Mutating a nanobody against a Bro-N domain-containing protein

The target was a Bro-N domain-containing protein from Eubacteriales.

Target sequence: MDGIKTFTNKEFGTVRTIVKDGEPWFVGKDVAEILGYERTTKVISERIDDDDKFMVSSKTQSQFGIELGQRGGWLINESGLYSLILGSKLPKAKTFKR

Starting nanobody, numbered sequentially along the chain: EVQLQASGGGLVQPGGSLRLSCAASGISVRTSSMSWYRQAPGKQREVVATIGALFFIYYQDSVEGRFTISRDMAKNTVYLQMNSLKPEDTAVYFCNAKPLLSPDLQYWGQGTQVTVSS

This is the structural model for those sequences.
């Protein structure tokens, strides 16, 4: 586990990210909020395939060095992030759909 | 058929530079997460740098500031510019691709040897 990093894109924003084996696992709530979703946990649970998301429980979140709340939270990979981008109507998401 | 053709390795002195190239066919570097891995003798293969399909870029701590990963969409090619090379960078370097829309799949190129020695 490579620990938490913050990644910032000028047009997209700042997202807490864990890097595992060179792959990004984004904090799902951060991404969903940036993309304008109101029910962030529900959207991630319902729209993102199981292979594209990973739950960090309240018991294990300190091992990852992140604070996700009492119930923990979802991490999502780039494929999961792309799925949320495709469903978003915000203008900034349009850049990534191209 | 997906092919990743890695090239650009060689023998250089400490402090030197090399640019590795990974030419892809059958897969788009624009819509794939592209990584460089390396494996030194007797060690496990490790990720060196990744340029994601969206906006993610990652470097292993030991190479950050010295290596730069980039891609050229017109040539469908990914590069690893390696500056200030050290003997500990000696390894076989491999290109890896993971399509954004098919995350179960990944593809490996042939290795290219990088040797940093006096």

All structures here were computed, and every statement about binding is a prediction from a modelled interface, not a measurement.

The first mutant was G52L, at a CDR2 glycine that only grazed the target's Glu78. Its predicted engagement with the target fell sharply, and the starting design remained the template. The complex could not be modelled reliably. Glycine has no side chain, and the likeliest reading is that this part of the loop lay too close to the target to accommodate one as large as leucine.

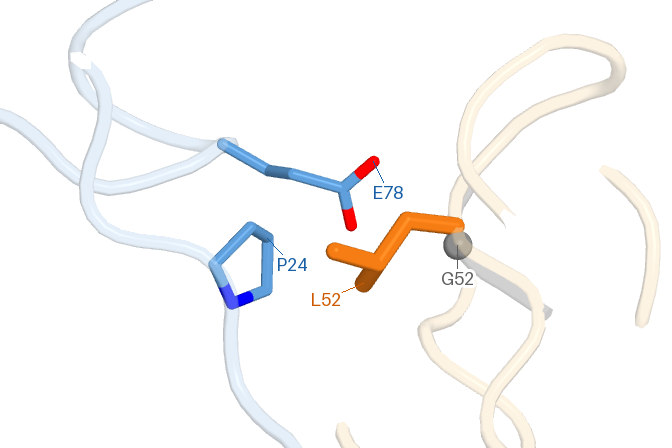
G52L laid onto the earlier design's pose near the target's Pro24 and Glu78, with the old side chain gray, the new one orange and target residues blue. These views use one predicted model apiece and draw its polar contacts as dashes; the text follows the consensus of the predictions, so the two can differ.

G52R+Y58V changed the same glycine along with CDR2 Tyr58, which rested against the target's Val19 and Gly22. Predicted affinity was severely compromised, again with no trustworthy placement. Arginine might have paired with the target's Glu78, but probably had no room, while valine would cover less surface than tyrosine. The two effects could not be separated.

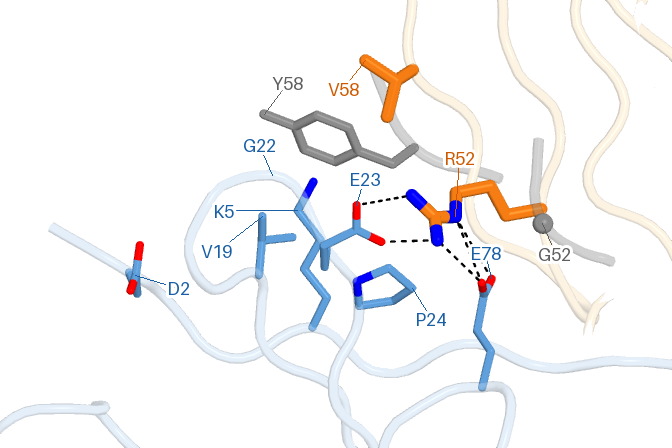
G52R+Y58V, with the target's Val19, Gly22, Glu23, Pro24 and Glu78.

Y58W+L101E altered that tyrosine and CDR3 Leu101, which leaned on the target's Tyr82. Modelled binding improved, and this mutant became the template. Trp58 kept the contacts with the target's Val19 and Gly22, whereas Glu101 hardly reached Tyr82. A broader ring covering the same patch is a plausible source of the gain, though neither mutation was tested alone.

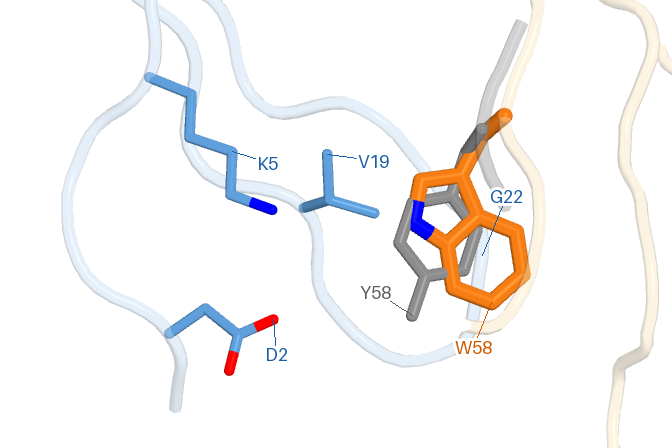
Y58W, with the target's Asp2, Lys5, Val19 and Gly22.

T31F replaced a CDR1 threonine that made no persistent contact with the target. The interface was predicted to bind better, and the mutation was carried forward. Phe31 lay against the target's Arg98, whose long, flat-ended side chain is a good partner for an aromatic ring. The binder's Arg30 also gained a hydrogen bond to the backbone of target Phe96, while binder Phe55 and Leu100 picked up contacts with target Phe96 and Ser79, respectively. The ring seems to have given CDR1 a foothold that steadied the wider interface.

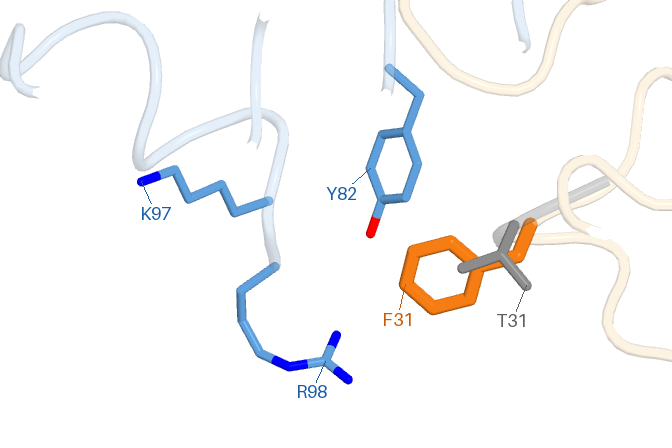
T31F, with the target's Tyr82, Lys97 and Arg98.

F31T+L100R exchanged that ring on the target's Arg98 and also CDR3 Leu100, which nestled against the target's Glu78, Ser79 and Tyr82 and hydrogen-bonded to Ser79 through its backbone. This binder was predicted to underperform the template badly. Thr31 had no lasting contact, and Arg100 kept only Tyr82. The whole nanobody shifted, finding some new contacts but losing the backbone hydrogen bonds from its Arg30 and Thr50 to the target's Phe96 and Gly22. Giving up the CDR1 foothold and putting a charge in a snug CDR3 position probably both contributed.

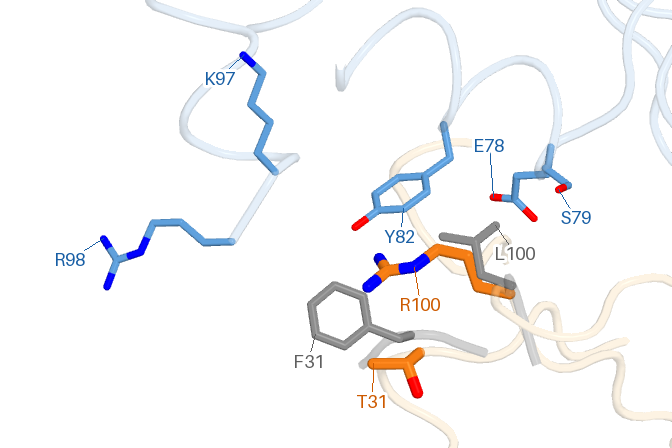
F31T+L100R, with the target's Glu78, Ser79, Tyr82, Lys97 and Arg98.

F55M+I57E changed two CDR2 residues. Phe55 sat in a largely hydrophobic pocket formed by the target's Asn9, Phe12, Phe26, Leu81 and Phe96, and Ile57 brushed the target's Phe7. Computed engagement weakened greatly. Met55 only skimmed Phe7 and Asn9, and Glu57 held nothing. A flexible methionine was presumably a poor substitute for a rigid ring among aromatic neighbours, although the new charge may also have mattered.

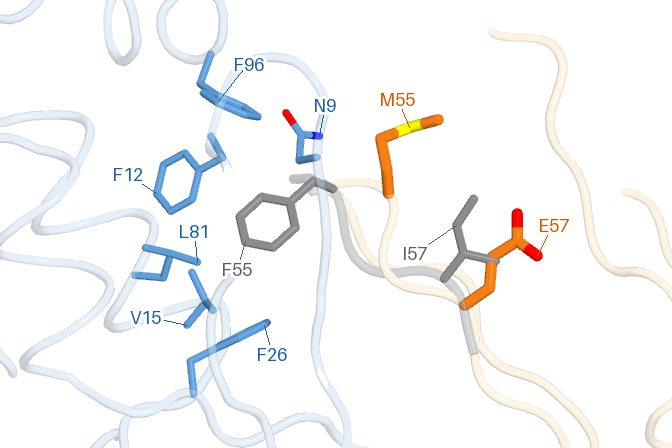
F55M+I57E, with the target's Asn9, Phe12, Val15, Phe26, Leu81 and Phe96.

F31S+D104S combined a change at the ring on the target's Arg98 with one at CDR3 Asp104, which lay near a like charge, the target's Asp51. Expected affinity dropped steeply. Neither serine made a stable contact, the binder's Arg30 lost its hydrogen bond, and its Leu54 came away from the target's Ile85 and Phe96. Any relief of charge repulsion was apparently outweighed, most likely by the loss of Phe31.

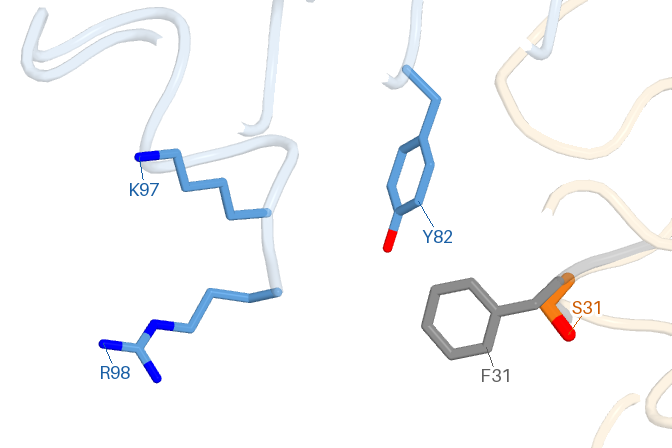
F31S, with the target's Tyr82, Lys97 and Arg98.

F55W put a larger aromatic in place of the phenylalanine in the target's hydrophobic pocket. Predicted binding worsened markedly. Trp55 touched the target's Phe7, Asn9, Phe12 and Val15, but no longer Phe26, Leu81 or Phe96. Despite new contacts elsewhere, the binder's neighbouring Leu54 lost its backbone hydrogen bond to target Glu78 and its contact with Tyr82. The indole was probably too big to sit as phenylalanine had, so aromatic character alone was not enough.

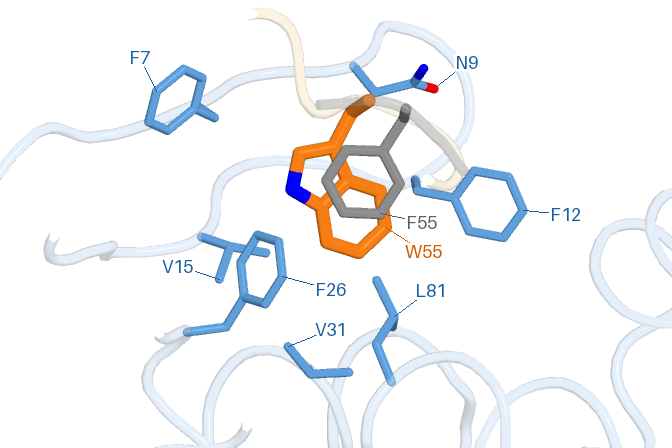
F55W, with the target's Phe7, Asn9, Phe12, Val15, Phe26 and Leu81.

G52K+L100H changed the glycine beside the target's Glu78 and the leucine against its Glu78, Ser79 and Tyr82. The mutant was expected to bind far worse, and no dependable complex emerged. Lysine joined leucine and arginine in suggesting that position 52 lacked space for a large side chain, whatever its charge. What the histidine did remained unknown.

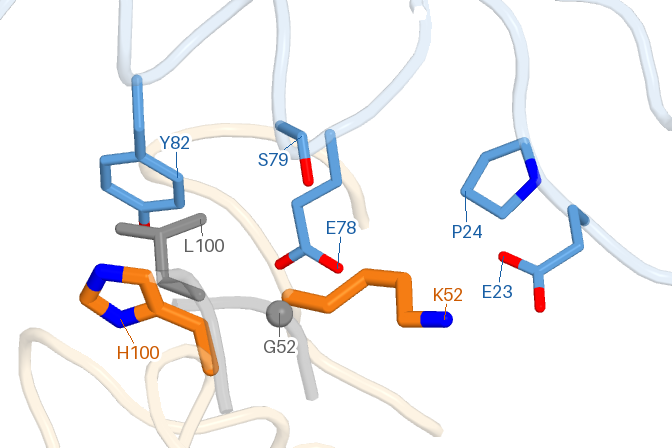
G52K+L100H, with the target's Glu23, Pro24, Glu78, Ser79 and Tyr82.

P103M replaced a CDR3 proline that touched the target's Ser79. It fell well short of the template in predicted binding. Met103 reached both Ser79 and Glu78, but in CDR2 the binder's Leu54 lost its hydrogen bond to target Glu78 and its contact with Tyr82, and Phe55 left target Phe26. The longer side chain may have intruded on the CDR2 site, or CDR3 may have needed proline's stiffness. Extra contact at the mutated position did not make a better interface.

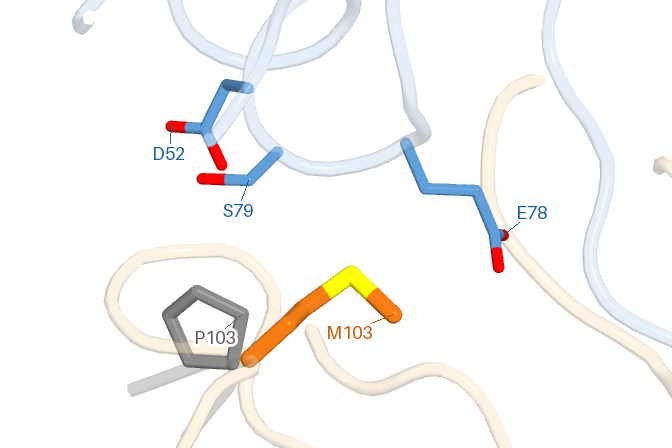
P103M, with the target's Asp52, Glu78 and Ser79.

W58Y+Q106E restored tyrosine at the position covering the target's Val19 and Gly22, and changed CDR3 Gln106, which had no regular partner. Predicted engagement declined. Tyr58 touched the same residues as tryptophan had, and Glu106 stayed clear of the target. This fitted a preference for the larger ring, though an effect of the added negative charge could not be excluded.

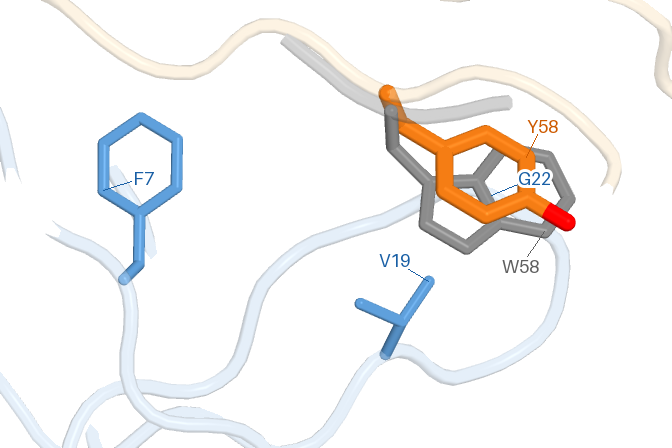
W58Y, with the target's Phe7, Val19 and Gly22.

R30W+I57P altered CDR1 Arg30, hydrogen-bonded to the backbone of the target's Phe96, and Ile57, in light contact with the target's Phe7. Computed affinity was heavily compromised, and the nanobody could not be placed with any certainty. Tryptophan lacks arginine's reach and charge, and proline removes a backbone amide and could distort CDR2, so either might have been responsible.

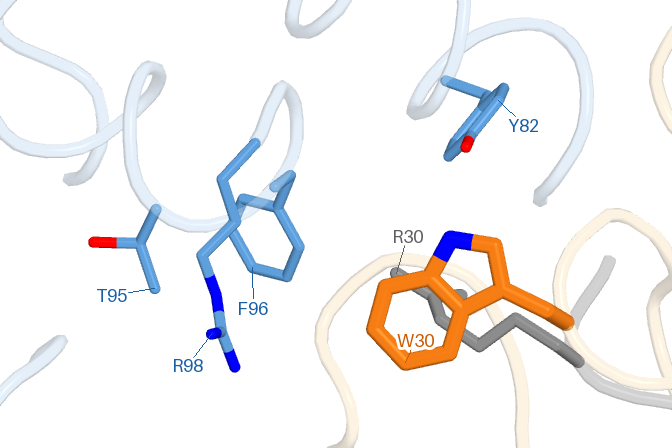
R30W, with the target's Tyr82, Thr95, Phe96 and Arg98.

L54K+L100F changed both leucines flanking the target's Tyr82. Leu54 in CDR2 also lay against the target's Leu81, Ile85 and Phe96, with a backbone hydrogen bond to Glu78, while Leu100 covered Glu78 and Ser79. Modelled binding deteriorated severely, leaving no credible pose. Burying lysine among hydrophobic residues would be costly, and phenylalanine may have been too bulky, but the pair could not apportion the loss.

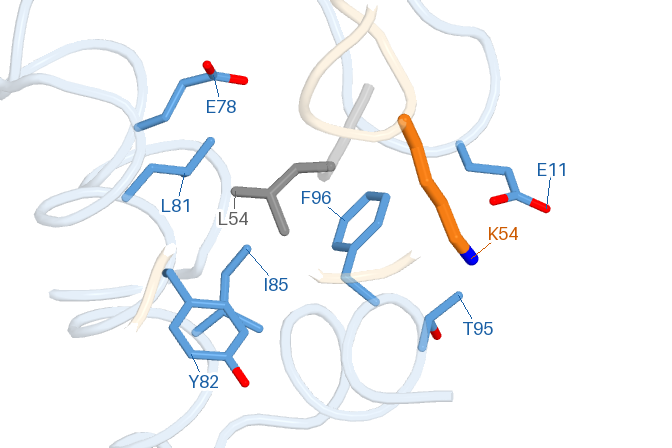
L54K, with the target's Glu78, Leu81, Tyr82, Ile85 and Phe96.

F56Y+D104E made two conservative changes, at CDR2 Phe56, set against the target's Phe7, Val19, Glu23 and Pro24, and at the aspartate near the target's Asp51. The interface was predicted to bind much worse. Tyr56 kept Phe7 and Pro24 but traded Val19 and Glu23 for Phe26, and Glu104 had no steady partner. The binder's Arg30 hydrogen bond also went, as did the contact of framework Val47 with target Asp21. The added hydroxyl may have displaced the ring, though it was not tested separately.

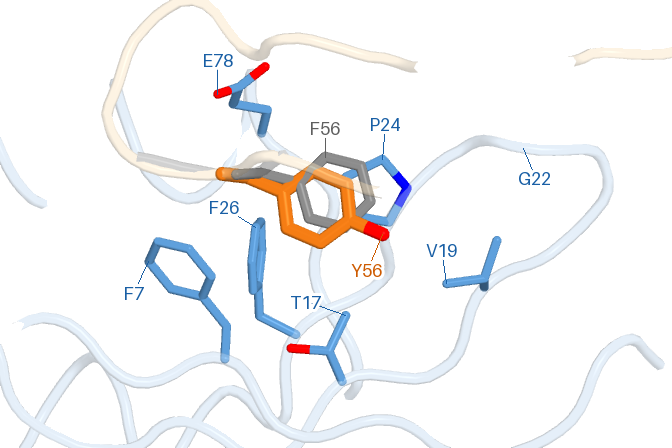
F56Y, with the target's Phe7, Val19, Pro24 and Phe26.

R30W was then tried alone, replacing the arginine bonded to the target's Phe96 backbone. It trailed the template by a wide margin in predicted binding, with no reliable complex. This mutation was therefore sufficient without the proline at 57. The target's backbone here probably suited a long, flexible hydrogen-bond donor better than a bulky ring.

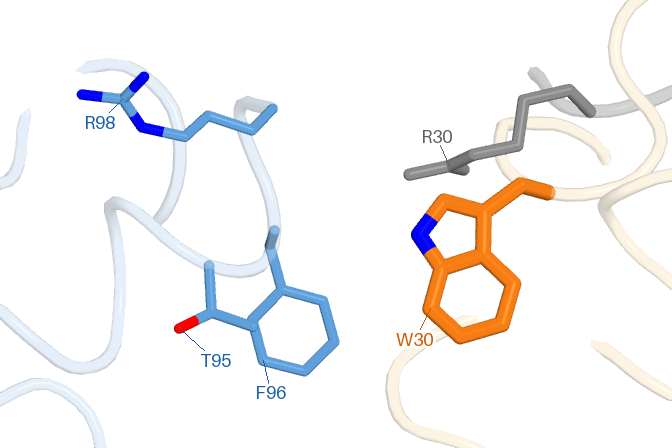
R30W, with the target's Thr95, Phe96 and Arg98.

L54I+E101L swapped the leucine against the target's Leu81, Tyr82, Ile85 and Phe96 for its isomer, and restored leucine at 101, where glutamate had no lasting contact in the template. Predicted engagement strengthened, and this became the new template. Ile54 retained those contacts and the backbone hydrogen bond to target Glu78. Leu101 returned to target Tyr82, although the binder's Leu100 lost its side-chain contact with Ser79. Renewed hydrophobic cover on Tyr82 is the more visible explanation, but isoleucine may also have fitted better.

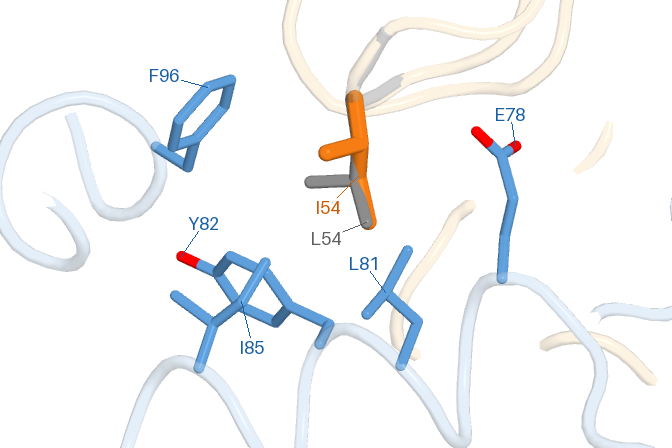
L54I, with the target's Glu78, Leu81, Tyr82, Ile85 and Phe96.

F31P put proline in place of the ring on the target's Arg98. Expected affinity fell, and the template stood. Pro31 made no sustained contact. The binder's Arg30 lost its hydrogen bond, which in this template went to the Arg98 backbone, and its Leu100 and Pro103 let go of target Ser79. Like threonine and serine, proline was presumably too short to reach Arg98.

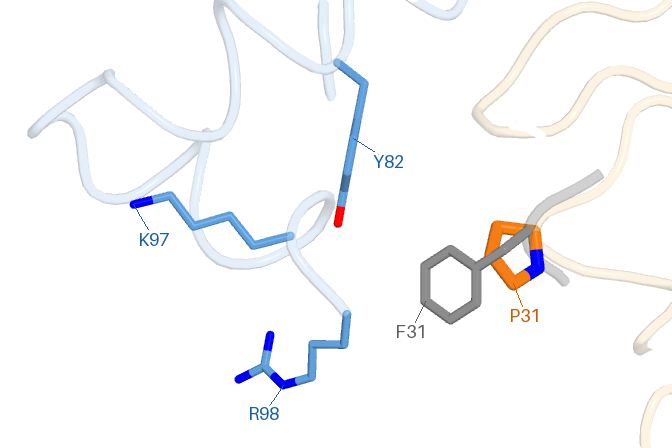
F31P, with the target's Tyr82, Lys97 and Arg98.

The best design overall was the L54I+E101L mutant, which differed from the start by T31F+L54I+Y58W. It was predicted to bind far better than the starting nanobody, with a confidently modelled interface.

Final sequence: EVQLQASGGGLVQPGGSLRLSCAASGISVRFSSMSWYRQAPGKQREVVATIGAIFFIWYQDSVEGRFTISRDMAKNTVYLQMNSLKPEDTAVYFCNAKPLLSPDLQYWGQGTQVTVSS

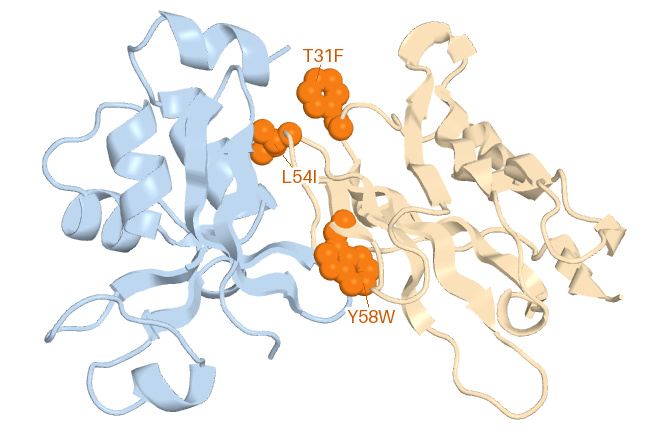
The whole final complex, with the target pale blue, the binder pale orange and the side chains that differ from the start as orange spheres.

For this target, the predictions favor a closely fitted hydrophobic CDR2. That means phenylalanine at binder position 55 among the target's Phe12, Phe26 and Leu81, and a branched aliphatic residue at 54 against Leu81, Tyr82, Ile85 and Phe96. Paired mutations also point to phenylalanine at 56 by the target's Phe7 and Pro24, and tryptophan at 58 over its Val19 and Gly22. Glycine at 52 probably lets the loop approach closely enough for binder residues 53 and 54 to hydrogen-bond to target Glu78 through their backbones.

Around that core, the predictions favor phenylalanine at binder position 31 on the target's Arg98, with arginine at 30 bonding to the nearby backbone. In CDR3 they favor proline at 103 by the target's Ser79 and, less conclusively, leucines at 100 and 101 on its Tyr82. The binder's Lys98 salt bridge to target Glu23 was present in both the starting and final designs but was never tested. The changes to avoid are large side chains at binder position 52, tryptophan at 30 or 55, small residues at 31, methionine at 103 and, probably, positive charges at 54 or 100.